The site to be bound on the limonene-1,2-epoxide hydrolase catalytic domain protein, a bacterial target, posed a problem of fitting hydrocarbon against hydrocarbon. Its helices presented mostly leucine, isoleucine and valine, whose side chains offer no hydrogen bonds, while a few polar groups and lysine charges lay among and beside them. The binder was a helical miniprotein of 65 residues. All structures here were modelled, and every binding outcome is a prediction drawn from them, not a measurement.

Target sequence: MNSREEKEQLITDFYTAFINRDAEKMVSYYDDDIVFNDPIFKNLKGEEAKDMWRMLLSSPTEVKVSFSNVEANGIKGSANWEAIYPFSKTGNTVHNKIKAQFEFENGKIIRHTDDFDLWKWSGMALGISGKLLGWTSLLQNKVRDTAQQNLDKYRESKK

Starting binder sequence: SARVFRELERALRWLVRTPKRRGNSDAEIKKAGKTFVNFFFGDGTPESRRVNARLHRLLAELIAQ

Computed backbone of the complex, before any changes:
Amino acid sequence: MNSREEKEQLITDFYTAFINRDAEKMVSYYDDDIVFNDPIFKNLKGEEAKDMWRMLLSSPTEVKVSFSNVEANGIKGSANWEAIYPFSKTGNTVHNKIKAQFEFENGKIIRHTDDFDLWKWSGMALGISGKLLGWTSLLQNKVRDTAQQNLDKYRESKK
Amino acid sequence: SARVFRELERALRWLVRTPKRRGNSDAEIKKAGKTFVNFFFGDGTPESRRVNARLHRLLAELIAQ
Repeated sequence: MNSREEKEQLITDFYTAFINRDAEKMVSYYDDDIVFNDPIFKNLKGEEAKDMWRMLLSSPTEVKVSFSNVEANGIKGSANWEAIYPFSKTGNTVHNKIKAQFEFENGKIIRHTDDFDLWKWSGMALGISGKLLGWTSLLQNKVRDTAQQNLDKYRESKK
Repeated sequence: SARVFRELERALRWLVRTPKRRGNSDAEIKKAGKTFVNFFFGDGTPESRRVNARLHRLLAELIAQ
């Protein structure tokens, strides 16, 4: 298998582990020095980035995951993926569409950046208030702060 | 903080006035406003409960206008 095919297989295996709800397998593809970013979680590093996925998969709420368009070129890779789940605070269904970018080093993912429309996400998650206010820094910062607080609580509970 | 509270008050006024102009019912607006306030101040701490109550009173006043 060539280097491109190995990287594409790694991305496929990462999302397959996600679909199978195998958090430890999923994060095993991350380097110990991983840096993760998305519109909600900013600059998560190392074990904190791994813990974010562990937290998401520790919930009894089932997240329906699909992915497509897996590609690699040089040290970079990409995929599209989607998640369908109820937002815990409102019960509203979120159908999030995400573009993922990866960087690889020594057969591991060293950087993972997800991108999605946070305003659109807010409208699905929060309803009218998200549709009207989801573009504002006030609401976006509250979404980010709440997510980080939940991650911090999760990480404390493992002690 | 006072700055954050003023921003929330301004946001709540917009959240009532804009849907009202678009024809949303008072019930729909009330639900949206409650969701918004509880998202910011629904964690149950004494400080959050105080601000939560203040913003719910403002929401009711704005809807009544």

At the outset, the binder's first helix lay along target Ile128, Ser129, Leu132, Leu133, Trp135 and Leu138. Its second helix shared part of that surface and also reached target Lys89, Leu126, Leu139, Lys142 and Val143. Each step was compared with the baseline, meaning the best design up to that point.

In step 1, with P19L/F40M present, predicted binding appeared greatly enhanced. In the binder's first helix, Pro19 had touched only target Leu132, whereas Leu19 reached Ile128 too. In its second helix, Met40 kept the phenylalanine's contacts with target Leu138 and Lys142, including a backbone hydrogen bond to the lysine, and binder Phe36 took over the contact with target Leu139. Binder Ala32 traded its contact with target Ile128 for a backbone hydrogen bond to Ser129. Target Leu133 passed from binder Ala11 to Leu15, and binder Trp14 left target Trp135.

Leucine suits a helix better than proline, and flexible methionine may settle more easily than a rigid ring, but neither substitution was tested alone. Both entered the baseline.

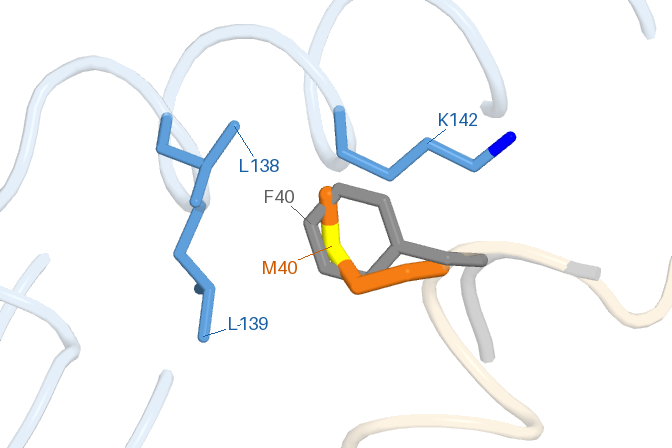
F40M beside target Leu138, Leu139 and Lys142, with the old side chain in gray, the new one in orange and target residues in blue. The close-ups each come from a single predicted structure, whose polar contacts are dashed; some don't hold up in repeat predictions, and the text doesn't count them.

When W14N/L19F was introduced in step 2, the complex was predicted to be far weaker. Binder Trp14 had rested against target Leu132 and Leu133, and binder Leu19 against target Ile128 and Leu132. The variant could not be placed reliably, so its contacts were unknown. Losing the broad indole surface or crowding position 19 could each have been responsible, and the pair was discarded.

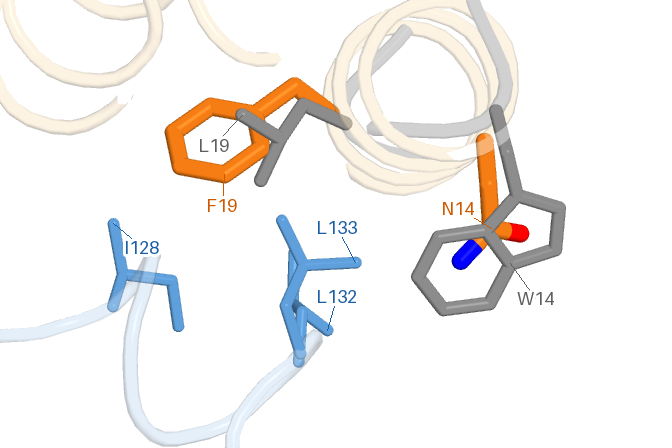
W14N/L19F with target Ile128, Leu132 and Leu133.

The N24A variant of step 3 was expected to bind about as well as the baseline. Neither side chain at this binder loop position held a lasting contact with the target. Binder Leu19 slipped off target Ile128 at no evident cost, and the baseline stood.

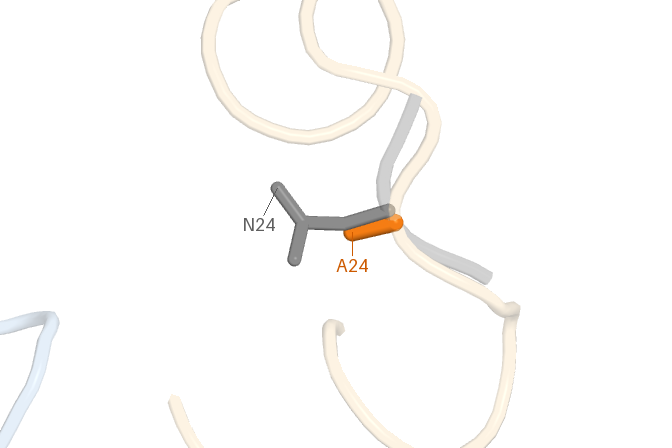
N24A, with no target residue near enough to draw.

Step 4 set R22V against the baseline, and the prediction came out worse. Arg22, in the binder's first helix, had only grazed target Ile128, and valine made no persistent contact. So small a difference hardly explained the result, though valine's poor fit to helices may have contributed. Arginine was retained.

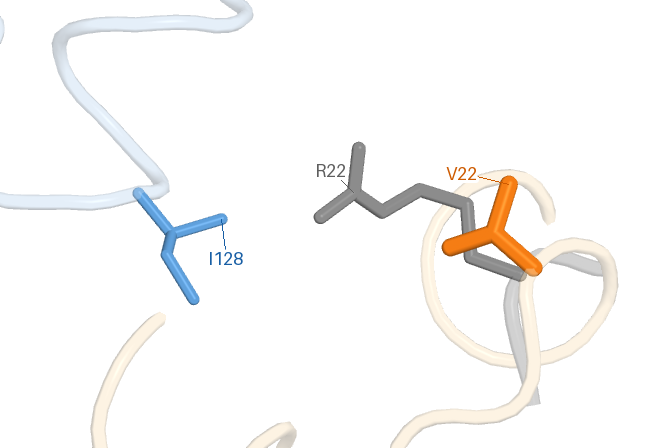
R22V near target Ile128.

Owing to L8S in step 5, the modelled interaction was strongly reinforced. Leu8, in the binder's first helix, had leaned on target Leu138, which serine merely brushed. In return, binder Glu7 came against target Leu138 and binder Ala11 regained target Leu133. The smaller side chain may have let the helix seat better as a whole. Ser8 joined Leu19 and Met40 in the baseline.

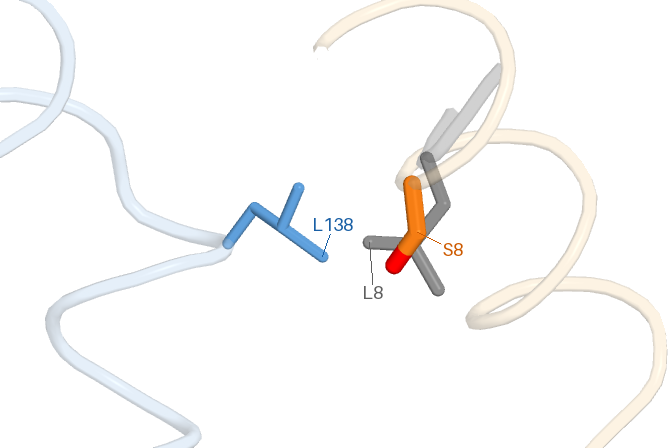
L8S beside target Leu138.

Step 6 assessed V4M, and the computed verdict was neutral. Near the start of the binder's first helix, both side chains only skimmed target Leu138, so the extra length apparently added little. Valine stayed.

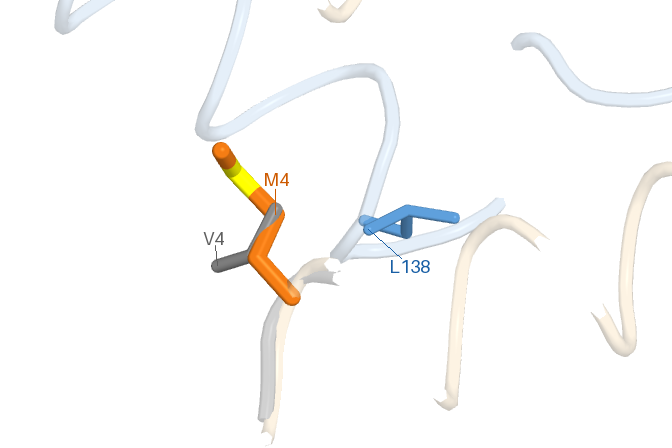
V4M near target Leu138.

In the presence of N24S/K34A, in step 7, predicted binding appeared essentially unaffected. Target Ile128 lost its faint contact with binder residue 24 and its contact with binder Leu19. Position 34, in the binder's second helix, had no regular target partner as lysine or alanine. Neither substitution was kept.

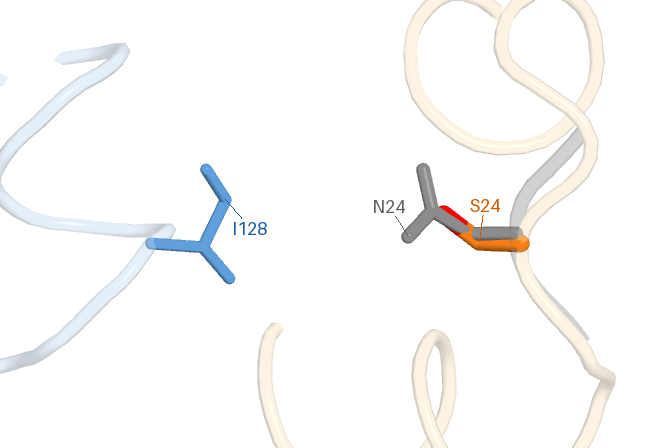
N24S near target Ile128.

When step 8 introduced V51S, the modelled complex was about as tight as before. This position in the binder's third helix engaged the target with neither residue, which probably explained its tolerance of a polar group. The baseline was unchanged.

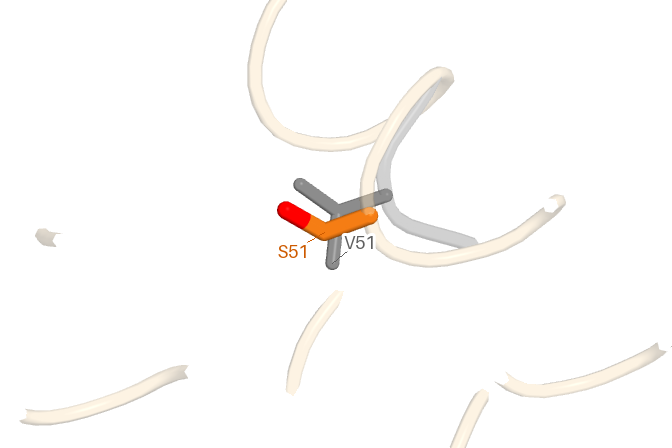
V51S, with no target residue within drawing distance.

The N24S variant, taken alone in step 9, was predicted to leave the binder about as able to bind. As in step 7, binder residues 19 and 24 both drew away from target Ile128, suggesting that those contacts were dispensable. Serine was not adopted.

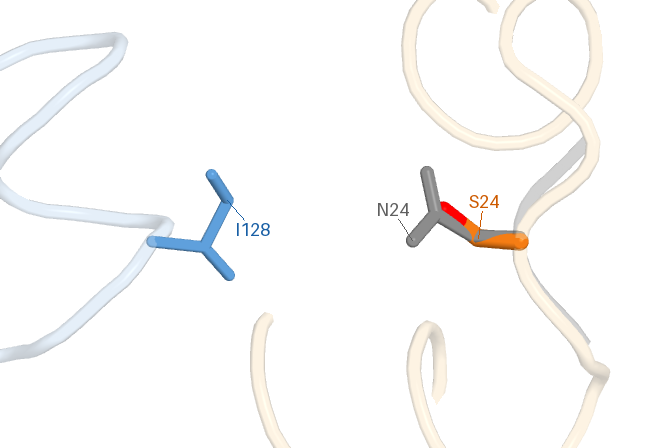
N24S shown with target Ile128.

Step 10 compared N24I with the baseline, and the two were computed to be roughly equivalent. Isoleucine in this binder loop lost asparagine's light touch on target Ile128 and found no firm partner despite being hydrophobic. Asparagine remained.

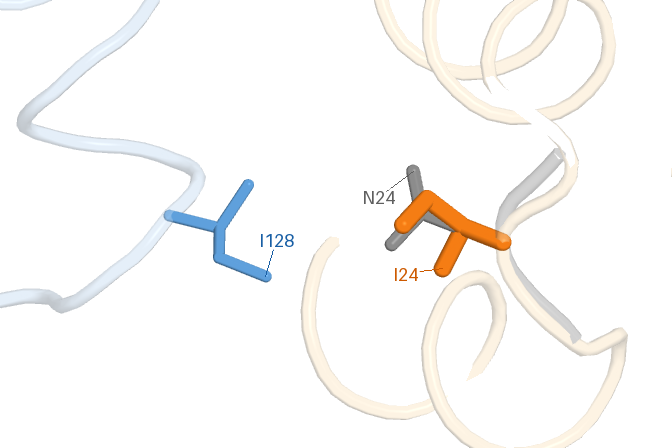
N24I near target Ile128.

With L15F/F39I in step 11, the predicted interaction was severely undermined. Phe39, in the binder's second helix, had nestled among target Phe87, Lys89, Leu126, Leu139, Lys142 and Val143, of which isoleucine reached only Lys89 and Leu126. In the binder's first helix, Phe15 added target Ile128 and Leu133 to the leucine's contacts with Ser129 and Leu132. However, binder Ala32 lost its hydrogen bond to target Ser129, and binder Phe36 left target Leu139.

An underfilled pocket at position 39 was a plausible cause, though the larger residue at 15 may also have wedged the partners apart. Both substitutions were dropped.

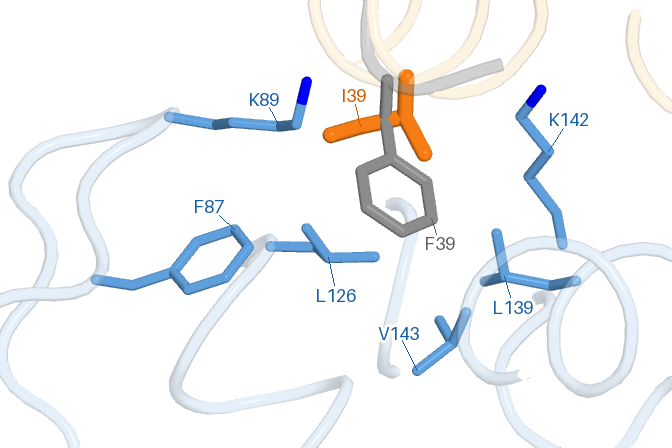
F39I among target Phe87, Lys89, Leu126, Leu139, Lys142 and Val143.

For E7Y/N24A in step 12, the predicted verdict was neutral. Tyr7, in the binder's first helix, lay against target Leu138 as glutamate had, so the ring found no new partner. Binder residues 24 and 19 again lost touch with target Ile128. The pair was not carried forward.

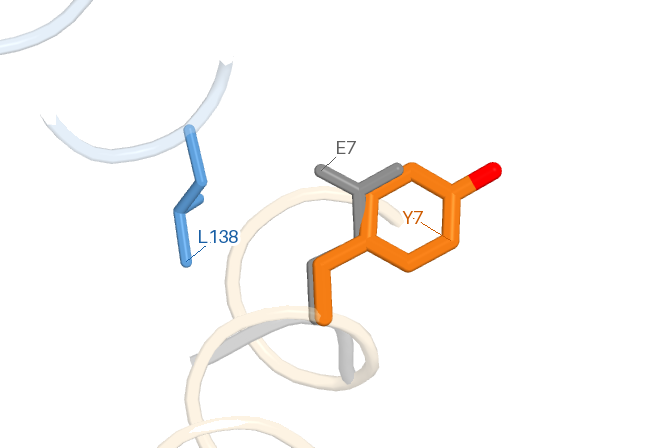
E7Y beside target Leu138.

With R3E/R49E present in step 13, computed binding appeared largely unaffected. These positions, in the binder's first and third helices, had no stable target contact before or after, which may be why reversing both charges mattered so little. The arginines stayed.

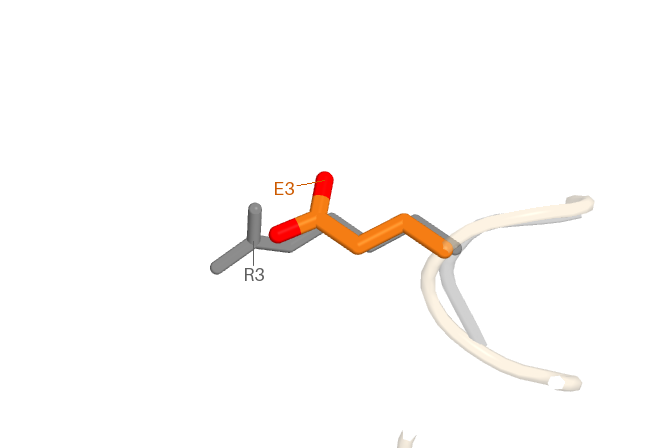
R3E, with no target residue close enough to show.

When L15K/A32D was introduced in step 14, the predicted complex was weaker. Lys15, in the binder's first helix, still met target Ser129 and Leu132 and added Leu133. In its second helix, Ala32 had offered just a backbone hydrogen bond to target Ser129. Aspartate pressed against target Ile128 and Ser129 and hydrogen-bonded to the serine's backbone and side chain. Meanwhile, binder Thr35 lost target Leu126, and binder Phe36 shifted from target Leu139 to Ser129.

The new hydrogen bonds may not have repaid the lost packing and the cost of stripping water from charged groups beside hydrocarbon. The two effects could not be separated, and neither substitution was kept.

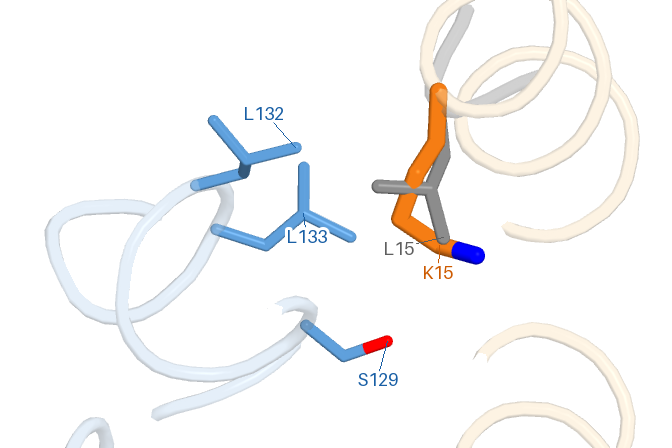
L15K with target Ser129, Leu132 and Leu133.

The A11T/M40V variant of step 15 was expected to be less able to bind. Thr11, in the binder's first helix, kept alanine's contact with target Leu133 and added Leu138. Val40, in the second, preserved the backbone hydrogen bond to target Lys142 but gave up methionine's packing against Leu138 and Lys142. Binder Leu15 also left target Ser129. Valine was perhaps too short, although either β-branched residue could have strained its helix. The baseline held.

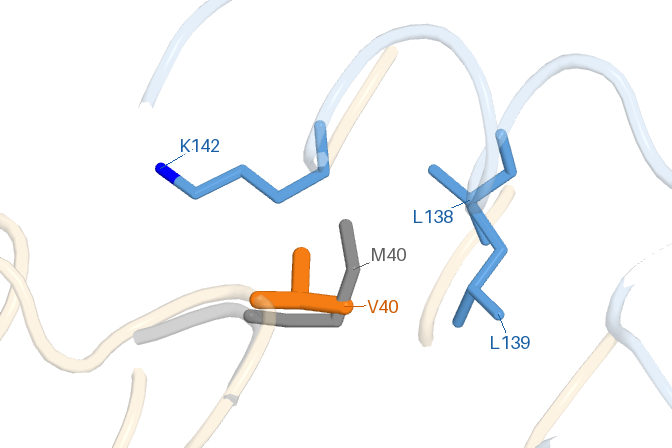
M40V beside target Leu138, Leu139 and Lys142.

Step 16 weighed F39E against the baseline, and the prediction was worse. Binder Glu39 formed a salt bridge with target Lys89 and still touched Leu126, but lost the ring's contacts with target Phe87, Leu139, Lys142 and Val143. Binder Met40 replaced Phe36 against target Leu139, and binder Leu15 lost target Ser129. This lone substitution suggested that an ion pair could not make up for leaving a mostly nonpolar pocket unfilled. Phenylalanine was retained.

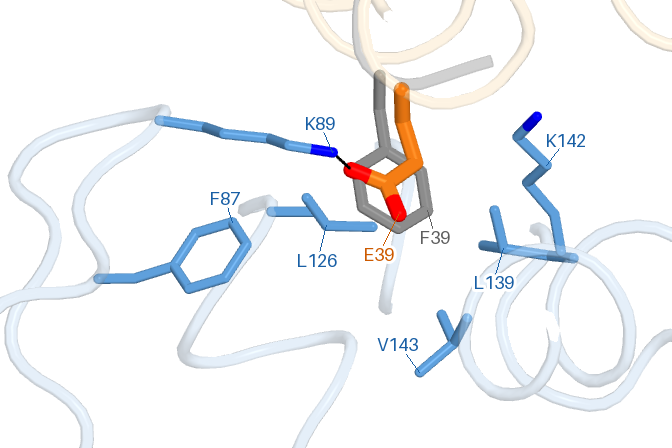
F39E among target Phe87, Lys89, Leu126, Leu139, Lys142 and Val143.

Under E7L/T18L in step 17, the modelled interaction was essentially undisturbed. In the binder's first helix, Leu7 met target Leu138 as glutamate had, and Leu18 settled onto target Leu132, which threonine had scarcely reached. The added contact brought no evident benefit, and the pair was left out.

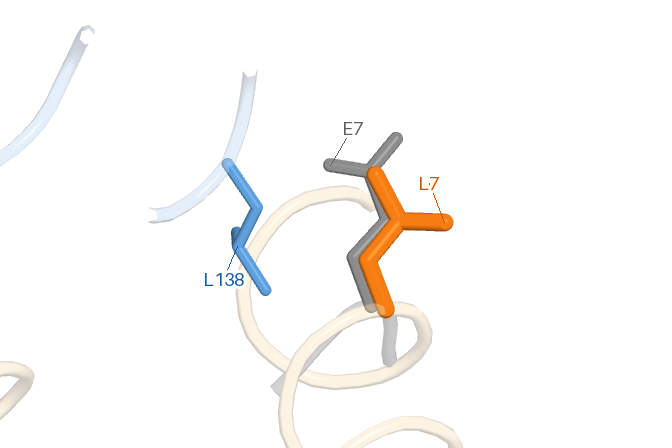
E7L beside target Leu138.

The best design overall was the baseline set in step 5, carrying L8S/P19L/F40M. It was predicted to bind far better than the starting design, and its interface was modelled with confidence.

Final binder sequence: SARVFRESERALRWLVRTLKRRGNSDAEIKKAGKTFVNFMFGDGTPESRRVNARLHRLLAELIAQ

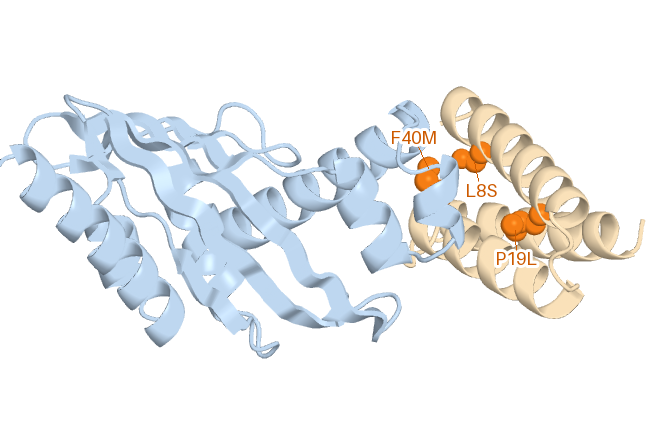
The final complex, with the target in pale blue, the binder in pale orange and the side chains of L8S/P19L/F40M as orange spheres.

The predictions favored a closely fitted nonpolar face built from two binder helices. On the second, they preferred aromatic Phe39 in the pocket around target Phe87, Leu126, Leu139 and Val143, supported by binder Thr35, Phe36 and a long, flexible Met40. Backbone hydrogen bonds tied binder Ala32 and Met40 to target Ser129 and Lys142. On the first helix, small Ala11 and hydrophobic Trp14, Leu15 and Leu19 covered the target stretch from Ile128 to Leu133, while position 8 did much better as a small serine than as leucine. Of these preferences, only those at binder positions 8 and 39 were isolated by single substitutions.

The predictions argued against glutamate at binder position 39 and valine at 22. They also disfavored the pairs that put charges at 15 and 32, β-branched residues at 11 and 40, asparagine at 14 with a ring at 19, or a ring at 15 with isoleucine at 39. The substitutions tried at binder positions 3, 4, 7, 18, 24, 34, 49 and 51 made little predicted difference, even when they added hydrophobic surface.